# A nanobody against a CRM domain protein from Thermoprotei

The starting design is a 123-residue nanobody that sits across a loop and neighbouring helices of its target, a CRM domain-containing protein from Thermoprotei. Nothing here has been tested at the bench: all structures and effects on binding are model predictions.

Target sequence (possibly one domain of the protein): MSSEKEFRRKLERRDVNRIMSTEKAVIRIGVKGLTEGLLNEIKRQLNARGVIKIRVLKSVREKITEEDLKEFLRKINARIISRRGYVYLVAKT

Starting nanobody: QVQLVESGGGLVQAGGSLRLSCAASGRTDSIAAMGWFRQAPGKERESVAAIIVLIGRTHYADSVKGRFTISRDNSKNTVYLQMNSLKPEDTAVYYCAATDTLGGNGPEEYQYWGQGTQVTVSS

This is the structural model for those sequences.
Amino acid sequence: MSSEKEFRRKLERRDVNRIMSTEKAVIRIGVKGLTEGLLNEIKRQLNARGVIKIRVLKSVREKITEEDLKEFLRKINARIISRRGYVYLVAKT
Amino acid sequence: QVQLVESGGGLVQAGGSLRLSCAASGRTDSIAAMGWFRQAPGKERESVAAIIVLIGRTHYADSVKGRFTISRDNSKNTVYLQMNSLKPEDTAVYYCAATDTLGGNGPEEYQYWGQGTQVTVSS
Repeated sequence: MSSEKEFRRKLERRDVNRIMSTEKAVIRIGVKGLTEGLLNEIKRQLNARGVIKIRVLKSVREKITEEDLKEFLRKINARIISRRGYVYLVAKT
Repeated sequence: QVQLVESGGGLVQAGGSLRLSCAASGRTDSIAAMGWFRQAPGKERESVAAIIVLIGRTHYADSVKGRFTISRDNSKNTVYLQMNSLKPEDTAVYYCAATDTLGGNGPEEYQYWGQGTQVTVSS
């Protein structure tokens, strides 16, 4: 209850920078849009990993806003905790 | 494998209102966007309104802004087009369309189409 939430809240900038710099995206959002199928895959990965990296590919960068992604993730109780360009670090709320 | 069925078309006097419905069935979990297009005799099919189903973001042709509203039901398998303040130039066959992409204004962006429903607005 309390200690896991506190650890997540205190994720340091250094750890975020390292994850964003070195790890590959688990989910890539490309030509396929914001479908229920994609949402279910994101949910599955979050359940397995806790925190995941999502990349919005060049082909759709002008079509998907950060607000679109926030609203989409809200449906599975997930939120963006960091962003670098079109790469997003996402965790459960 | 998505089927679209439109309903709600008909004859209405100028200034009147109609509500179109489009029910999607089949593999609806693959749908990302739905929209309405229309085609009058001798003209190209044109975009009217579109919605990204899961997040509700909408887009409208300039000619219908303020008069038409696209919406979805709670299941997101049915979209509606509320058409108010209808004008004779709105007379057309109206088509429901769906796609697994984010859609767009061009009919080529959409893979699935209904058979169309006639809307006729009389003076």

Residues are numbered sequentially along each chain, without an antibody numbering scheme. In CDR1, D29 makes backbone hydrogen bonds with target E36 and G37, and A32 rests against target G33 and L34. In CDR2, L54 and I55 meet a helical surface around target F72, and R57 pairs with target D68. In CDR3, D100 and T101 follow the target's V31–G33 loop, while L102 reaches target G33, L34, K63 and I64.

Each mutant is built from, and compared with, the best design so far, called the working design.

## 1. T101->G

T101 in CDR3 lies against target V31. With glycine there, the mutant ranks higher and becomes the working design. G101 only grazes the target loop, but binder I52 gains contact with target L34, and binder L102 trades L34 for target V60. Removing the side chain probably lets CDR3 settle more comfortably.

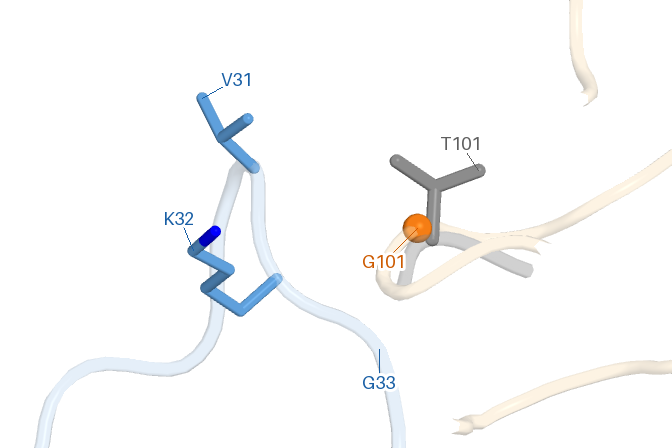
T101->G beside target V31, K32 and G33, with the old side chain gray, the new one orange and target residues blue. Dashes in these pictures mark polar contacts in a single prediction; only those that persist from model to model count as bonds in the text.

## 2. L54->F, R57->N and L102->Y

L54 touches target T35, E36 and F72. R57 forms a salt bridge with target D68 and a hydrogen bond to the K63 backbone, and L102 meets target V60, K63 and I64. Together, the substitutions are predicted to weaken binding greatly.

The pose shifts. F54 adds target L39 and K75, and binder N57, H59 and Y102 hydrogen-bond to D68, but the salt bridge and binder D29's backbone bonds disappear. These losses may outweigh the gains, though no single substitution can be blamed.

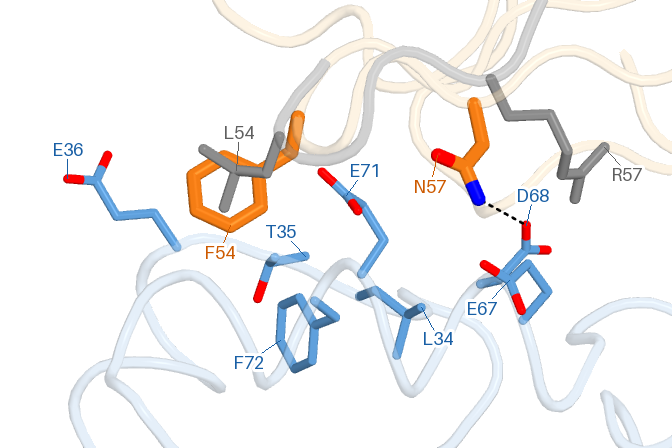
L54->F and R57->N near target T35, E36, D68, E71 and F72.

## 3. I55->M

I55 in CDR2 nestles among target L34, D68, E71 and F72. Methionine ranks far lower, and the model cannot place the nanobody reliably. Since both residues are hydrophobic, the site may depend on isoleucine's compact, branched shape.

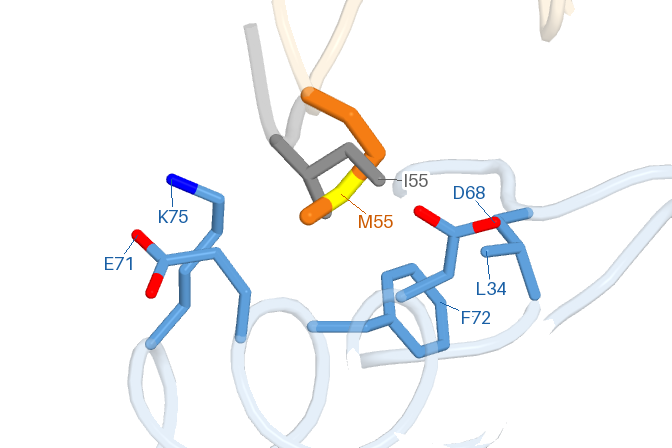
I55->M with target L34, D68, E71, F72 and K75.

## 4. L102->R

L102 contacts target V60, K63 and I64. Arginine is expected to reduce affinity sharply, and no dependable pose emerges. A positive charge is probably unwelcome beside two hydrophobic residues and a lysine.

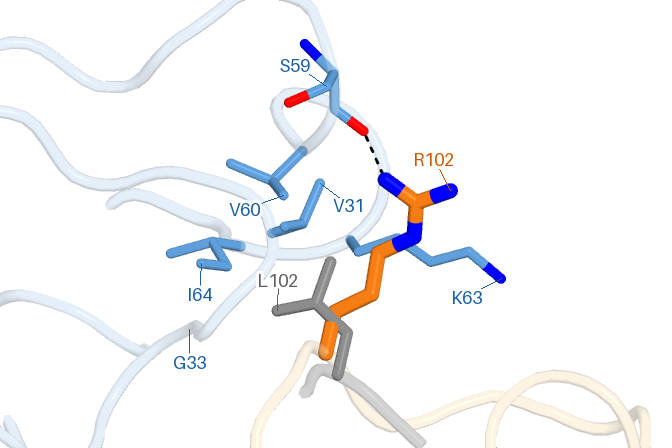
L102->R near target V31, V60, K63 and I64.

## 5. D100->S

D100 lies along target K32, forms a salt bridge with it and makes a backbone hydrogen bond to target G33. Serine leaves the ranking essentially unchanged, and the working design keeps aspartate. Only the backbone bond survives, suggesting that the salt bridge contributes little, as is common for ion pairs exposed to water.

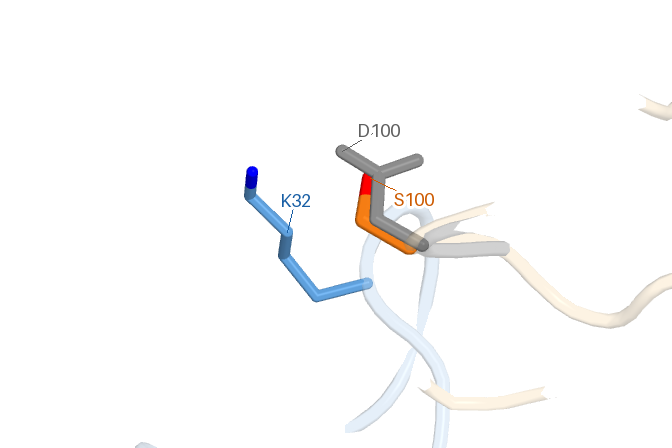
D100->S beside target K32.

## 6. D100->K

Lysine now replaces the aspartate that pairs with target K32. This is predicted to weaken binding substantially. The backbone bond to target G33 persists and binder D29 gains contact with target E36, but the K32 interaction is gone. Because serine loses it harmlessly, repulsion between the lysines is the likelier cause.

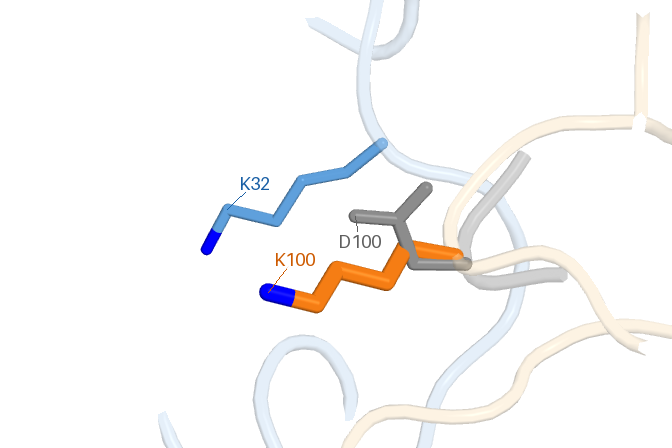
D100->K beside target K32.

## 7. I31->L, I55->Y and D100->Q

Binder I31 brushes target L34 and T35, I55 occupies the site by target F72, and D100 engages target K32 and G33. The mutant ranks far lower.

The nanobody adopts a different pose, with Y55 against target V51, I81 and L89, Q100 making a backbone hydrogen bond to target R18, and L31 lacking a consistent partner. The original site apparently no longer suits it, for reasons this combination cannot separate.

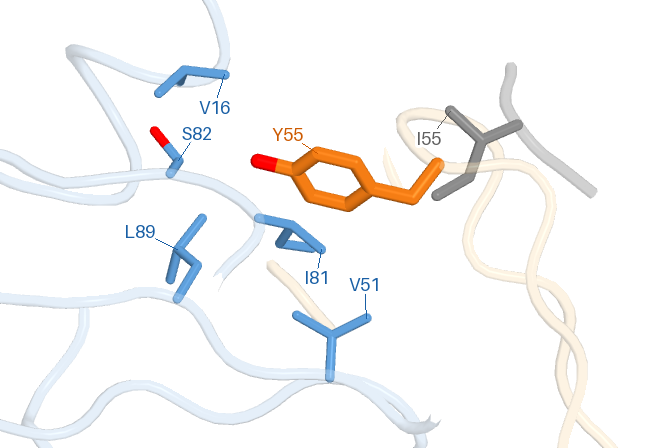
I55->Y near target V51, I81 and L89, with the old binder laid onto the new pose.

## 8. G101->N

G101 skims target V31, K32 and G33. A large drop in affinity is expected with asparagine. N101 only grazes V31, and binder L102 loses target V60, a contact also absent with threonine at 101. A side chain here seems to hinder the seating of its neighbour.

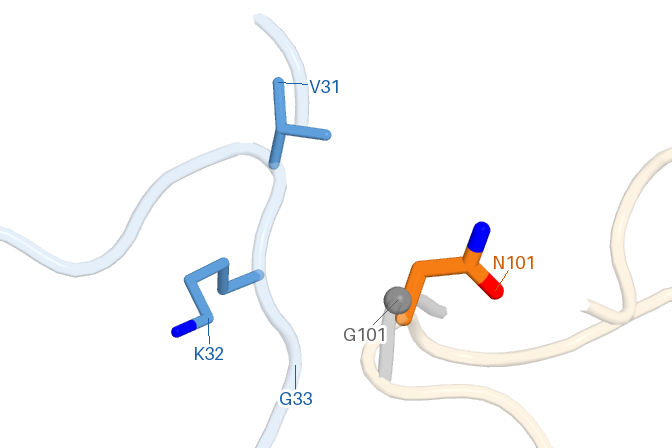
G101->N beside target V31, K32 and G33.

## 9. A32->P

Binder A32 sits against target G33, L34 and T35. The proline mutant ranks far lower, and its placement is uncertain. Proline's ring restricts the backbone and removes its amide hydrogen, either of which could disturb CDR1 so close to the target.

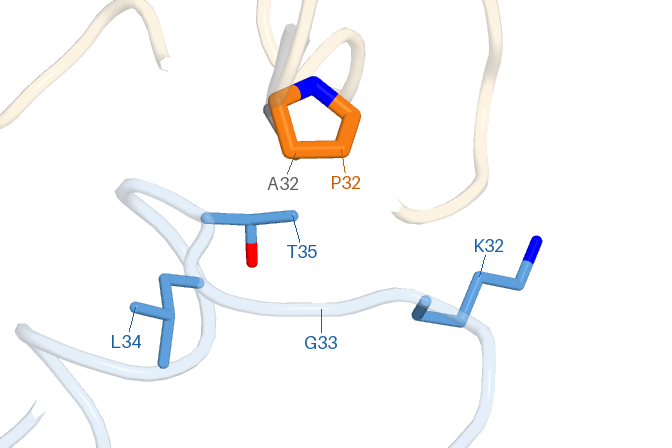
Binder A32->P with target K32, G33, L34 and T35.

## 10. I55->T

Threonine replaces the isoleucine that touches target L34, D68, E71 and F72. Binding is predicted to weaken greatly, with no trustworthy pose. Threonine keeps the branching but is smaller and polar, so it probably covers L34 and F72 poorly.

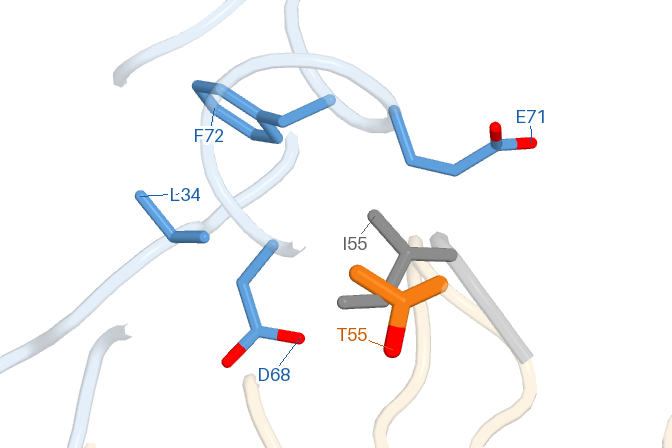
I55->T with target L34, D68, E71 and F72.

## 11. I55->Y

This time tyrosine alone replaces I55 in the site between target L34 and F72. The mutant ranks far lower, and the model fails to settle on a binding mode. The ring may be too bulky. This substitution could by itself account for the poor showing of mutant 7.

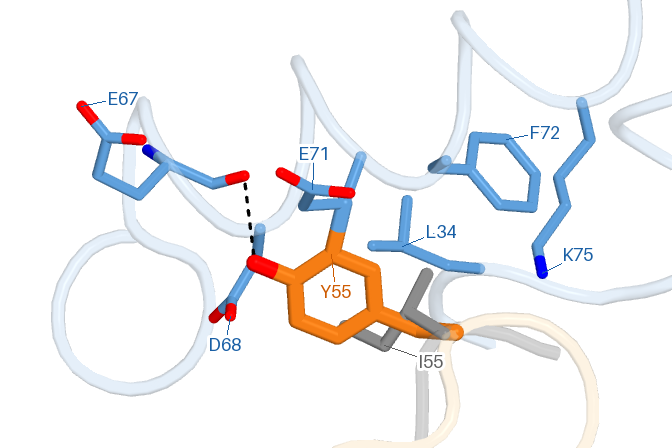
I55->Y with target L34, D68, E71, F72 and K75.

## 12. D100->Y

D100, the partner of target K32 and G33, becomes tyrosine. The substitution is expected to reduce affinity, though less severely than lysine. Y100 still lies along K32 and keeps the backbone bond to G33. The lost salt bridge is a poor explanation given serine's result, so the ring's bulk may be the cost.

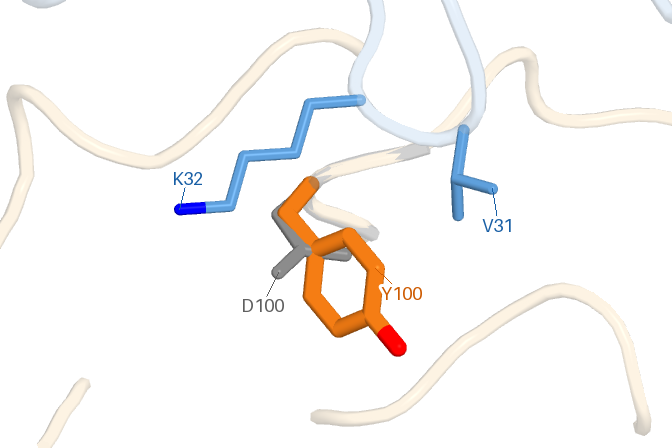
D100->Y beside target V31 and K32.

## 13. S30->P, I31->V and D100->A

Binder S30 and I31 lightly touch target T35, with I31 also near L34, while D100 engages target K32 and G33. The combination ranks far lower and yields no reliable complex. Proline might distort CDR1 beside the backbone bonds of binder D29, but its effect is not isolated.

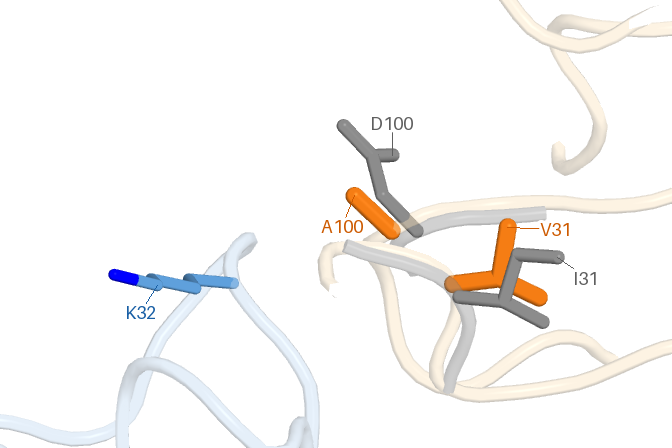
D100->A and I31->V, with target K32.

## 14. D29->R, I55->L and G101->Y

Binder D29 bonds through its backbone to target E36 and G37, I55 adjoins target F72, and G101 skims the target loop. The substitutions are predicted to weaken binding markedly, and the pose is unresolved. Positions 55 and 101 have both proved sensitive, so either is a plausible cause, and arginine cannot be cleared.

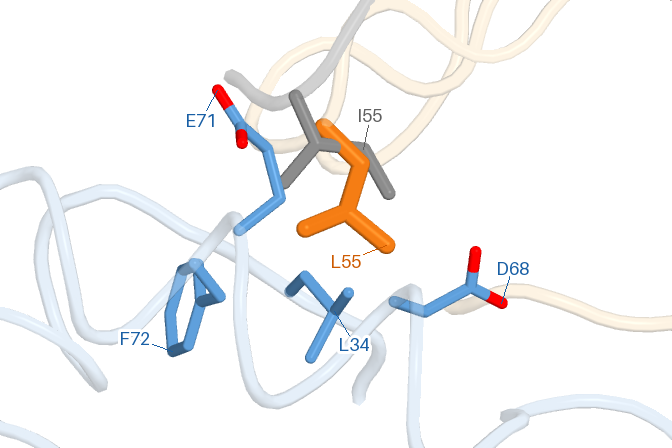
I55->L with target L34, D68, E71 and F72, the mutant laid onto the earlier design's pose.

## 15. L102->F

L102 rests against target V60, K63 and I64. Phenylalanine is expected to enhance affinity, and this mutant becomes the working design. F102 keeps those contacts and adds target I29 and G33, probably filling the hydrophobic site more completely. Tyrosine in mutant 2 is not a fair comparison, since it carries a hydroxyl and comes with other substitutions.

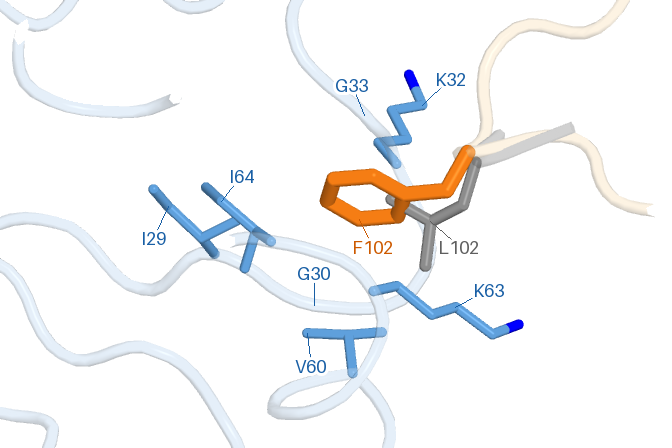
L102->F among target I29, G33, V60, K63 and I64.

## 16. S30->K

Binder S30 makes only glancing contact with target T35. Lysine ranks about level with it and is not adopted. K30 touches T35 just as lightly, so its charge probably points into solvent.

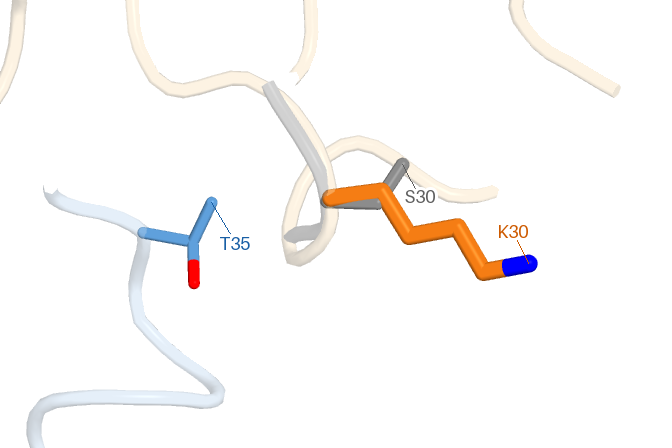
S30->K beside target T35.

## 17. I31->L

Binder I31 just reaches target T35. Leucine has little predicted effect on binding, and isoleucine stays. L31 brushes target L34 and T35, while binder F102 loses target I29. Neither difference appears to matter much.

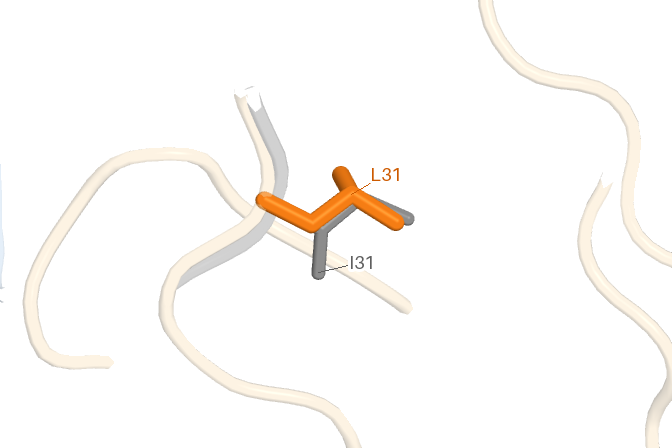
I31->L, with no target residue close enough to be drawn.

## 18. A33->V, G103->L and G106->P

Binder A33 in CDR1, and G103 and G106 in CDR3, have no persistent contact with the target. The mutant ranks higher and becomes the working design.

The new side chains also stay clear of the target, but binder F102 gains target V31 and K32, while binder I55 loses target L34. Replacing flexible glycines may help hold CDR3 in its bound shape. The contacts do not establish this, and the credit belongs to the set.

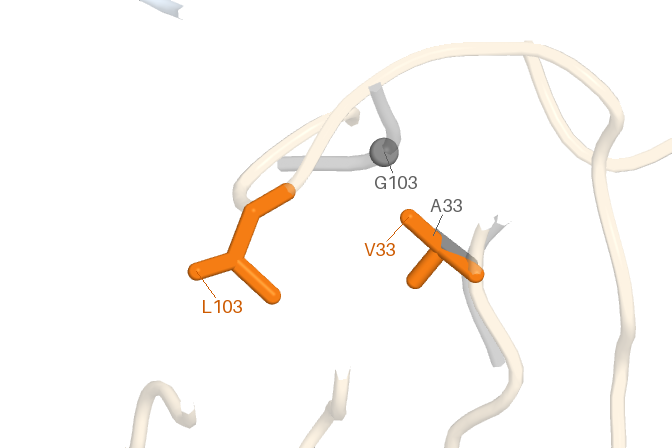
G103->L and A33->V, with no target residue close enough to be drawn.

## The final design

Mutant 18 is the best overall, carrying A33->V, T101->G, L102->F, G103->L and G106->P. It ranks far higher than the start, and its interface is predicted with confidence.

Final nanobody: QVQLVESGGGLVQAGGSLRLSCAASGRTDSIAVMGWFRQAPGKERESVAAIIVLIGRTHYADSVKGRFTISRDNSKNTVYLQMNSLKPEDTAVYYCAATDGFLGNPPEEYQYWGQGTQVTVSS

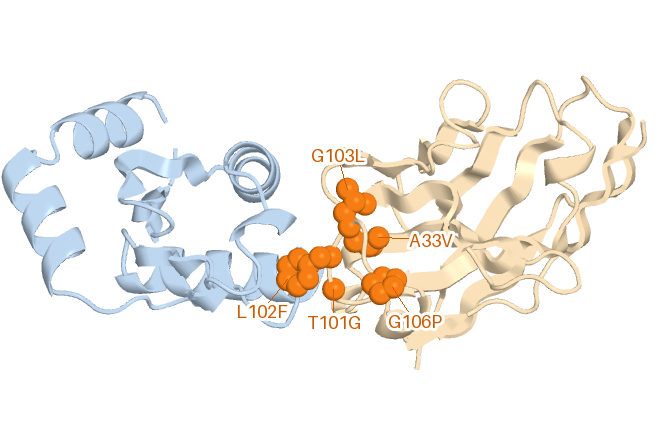
The whole final complex, with the target pale blue, the binder pale orange and side chains that differ from the start as orange spheres.

## What this target wants from a binder

The predictions favor two hydrophobic anchors. Binder position 102 does best with phenylalanine, lodged between the target's V31–G33 loop and V60, K63 and I64. Position 55 favors isoleucine against target D68, E71 and F72.

Around them, the final design keeps binder A32 and I52 against target L34, L54 against the T35, E36 and F72 surface, and R57 paired with target D68. Backbone hydrogen bonds from binder positions 29 and 100 secure the target's G33–G37 stretch. Glycine is preferred at 101, and either aspartate or serine serves at 100. Positions 30 and 31 tolerate lysine and leucine respectively, and residues outside the interface can improve predicted binding.

The predictions argue against a positive charge at binder positions 100 or 102, tyrosine at 100, a side chain at 101, proline at 32, and methionine, threonine or tyrosine at 55.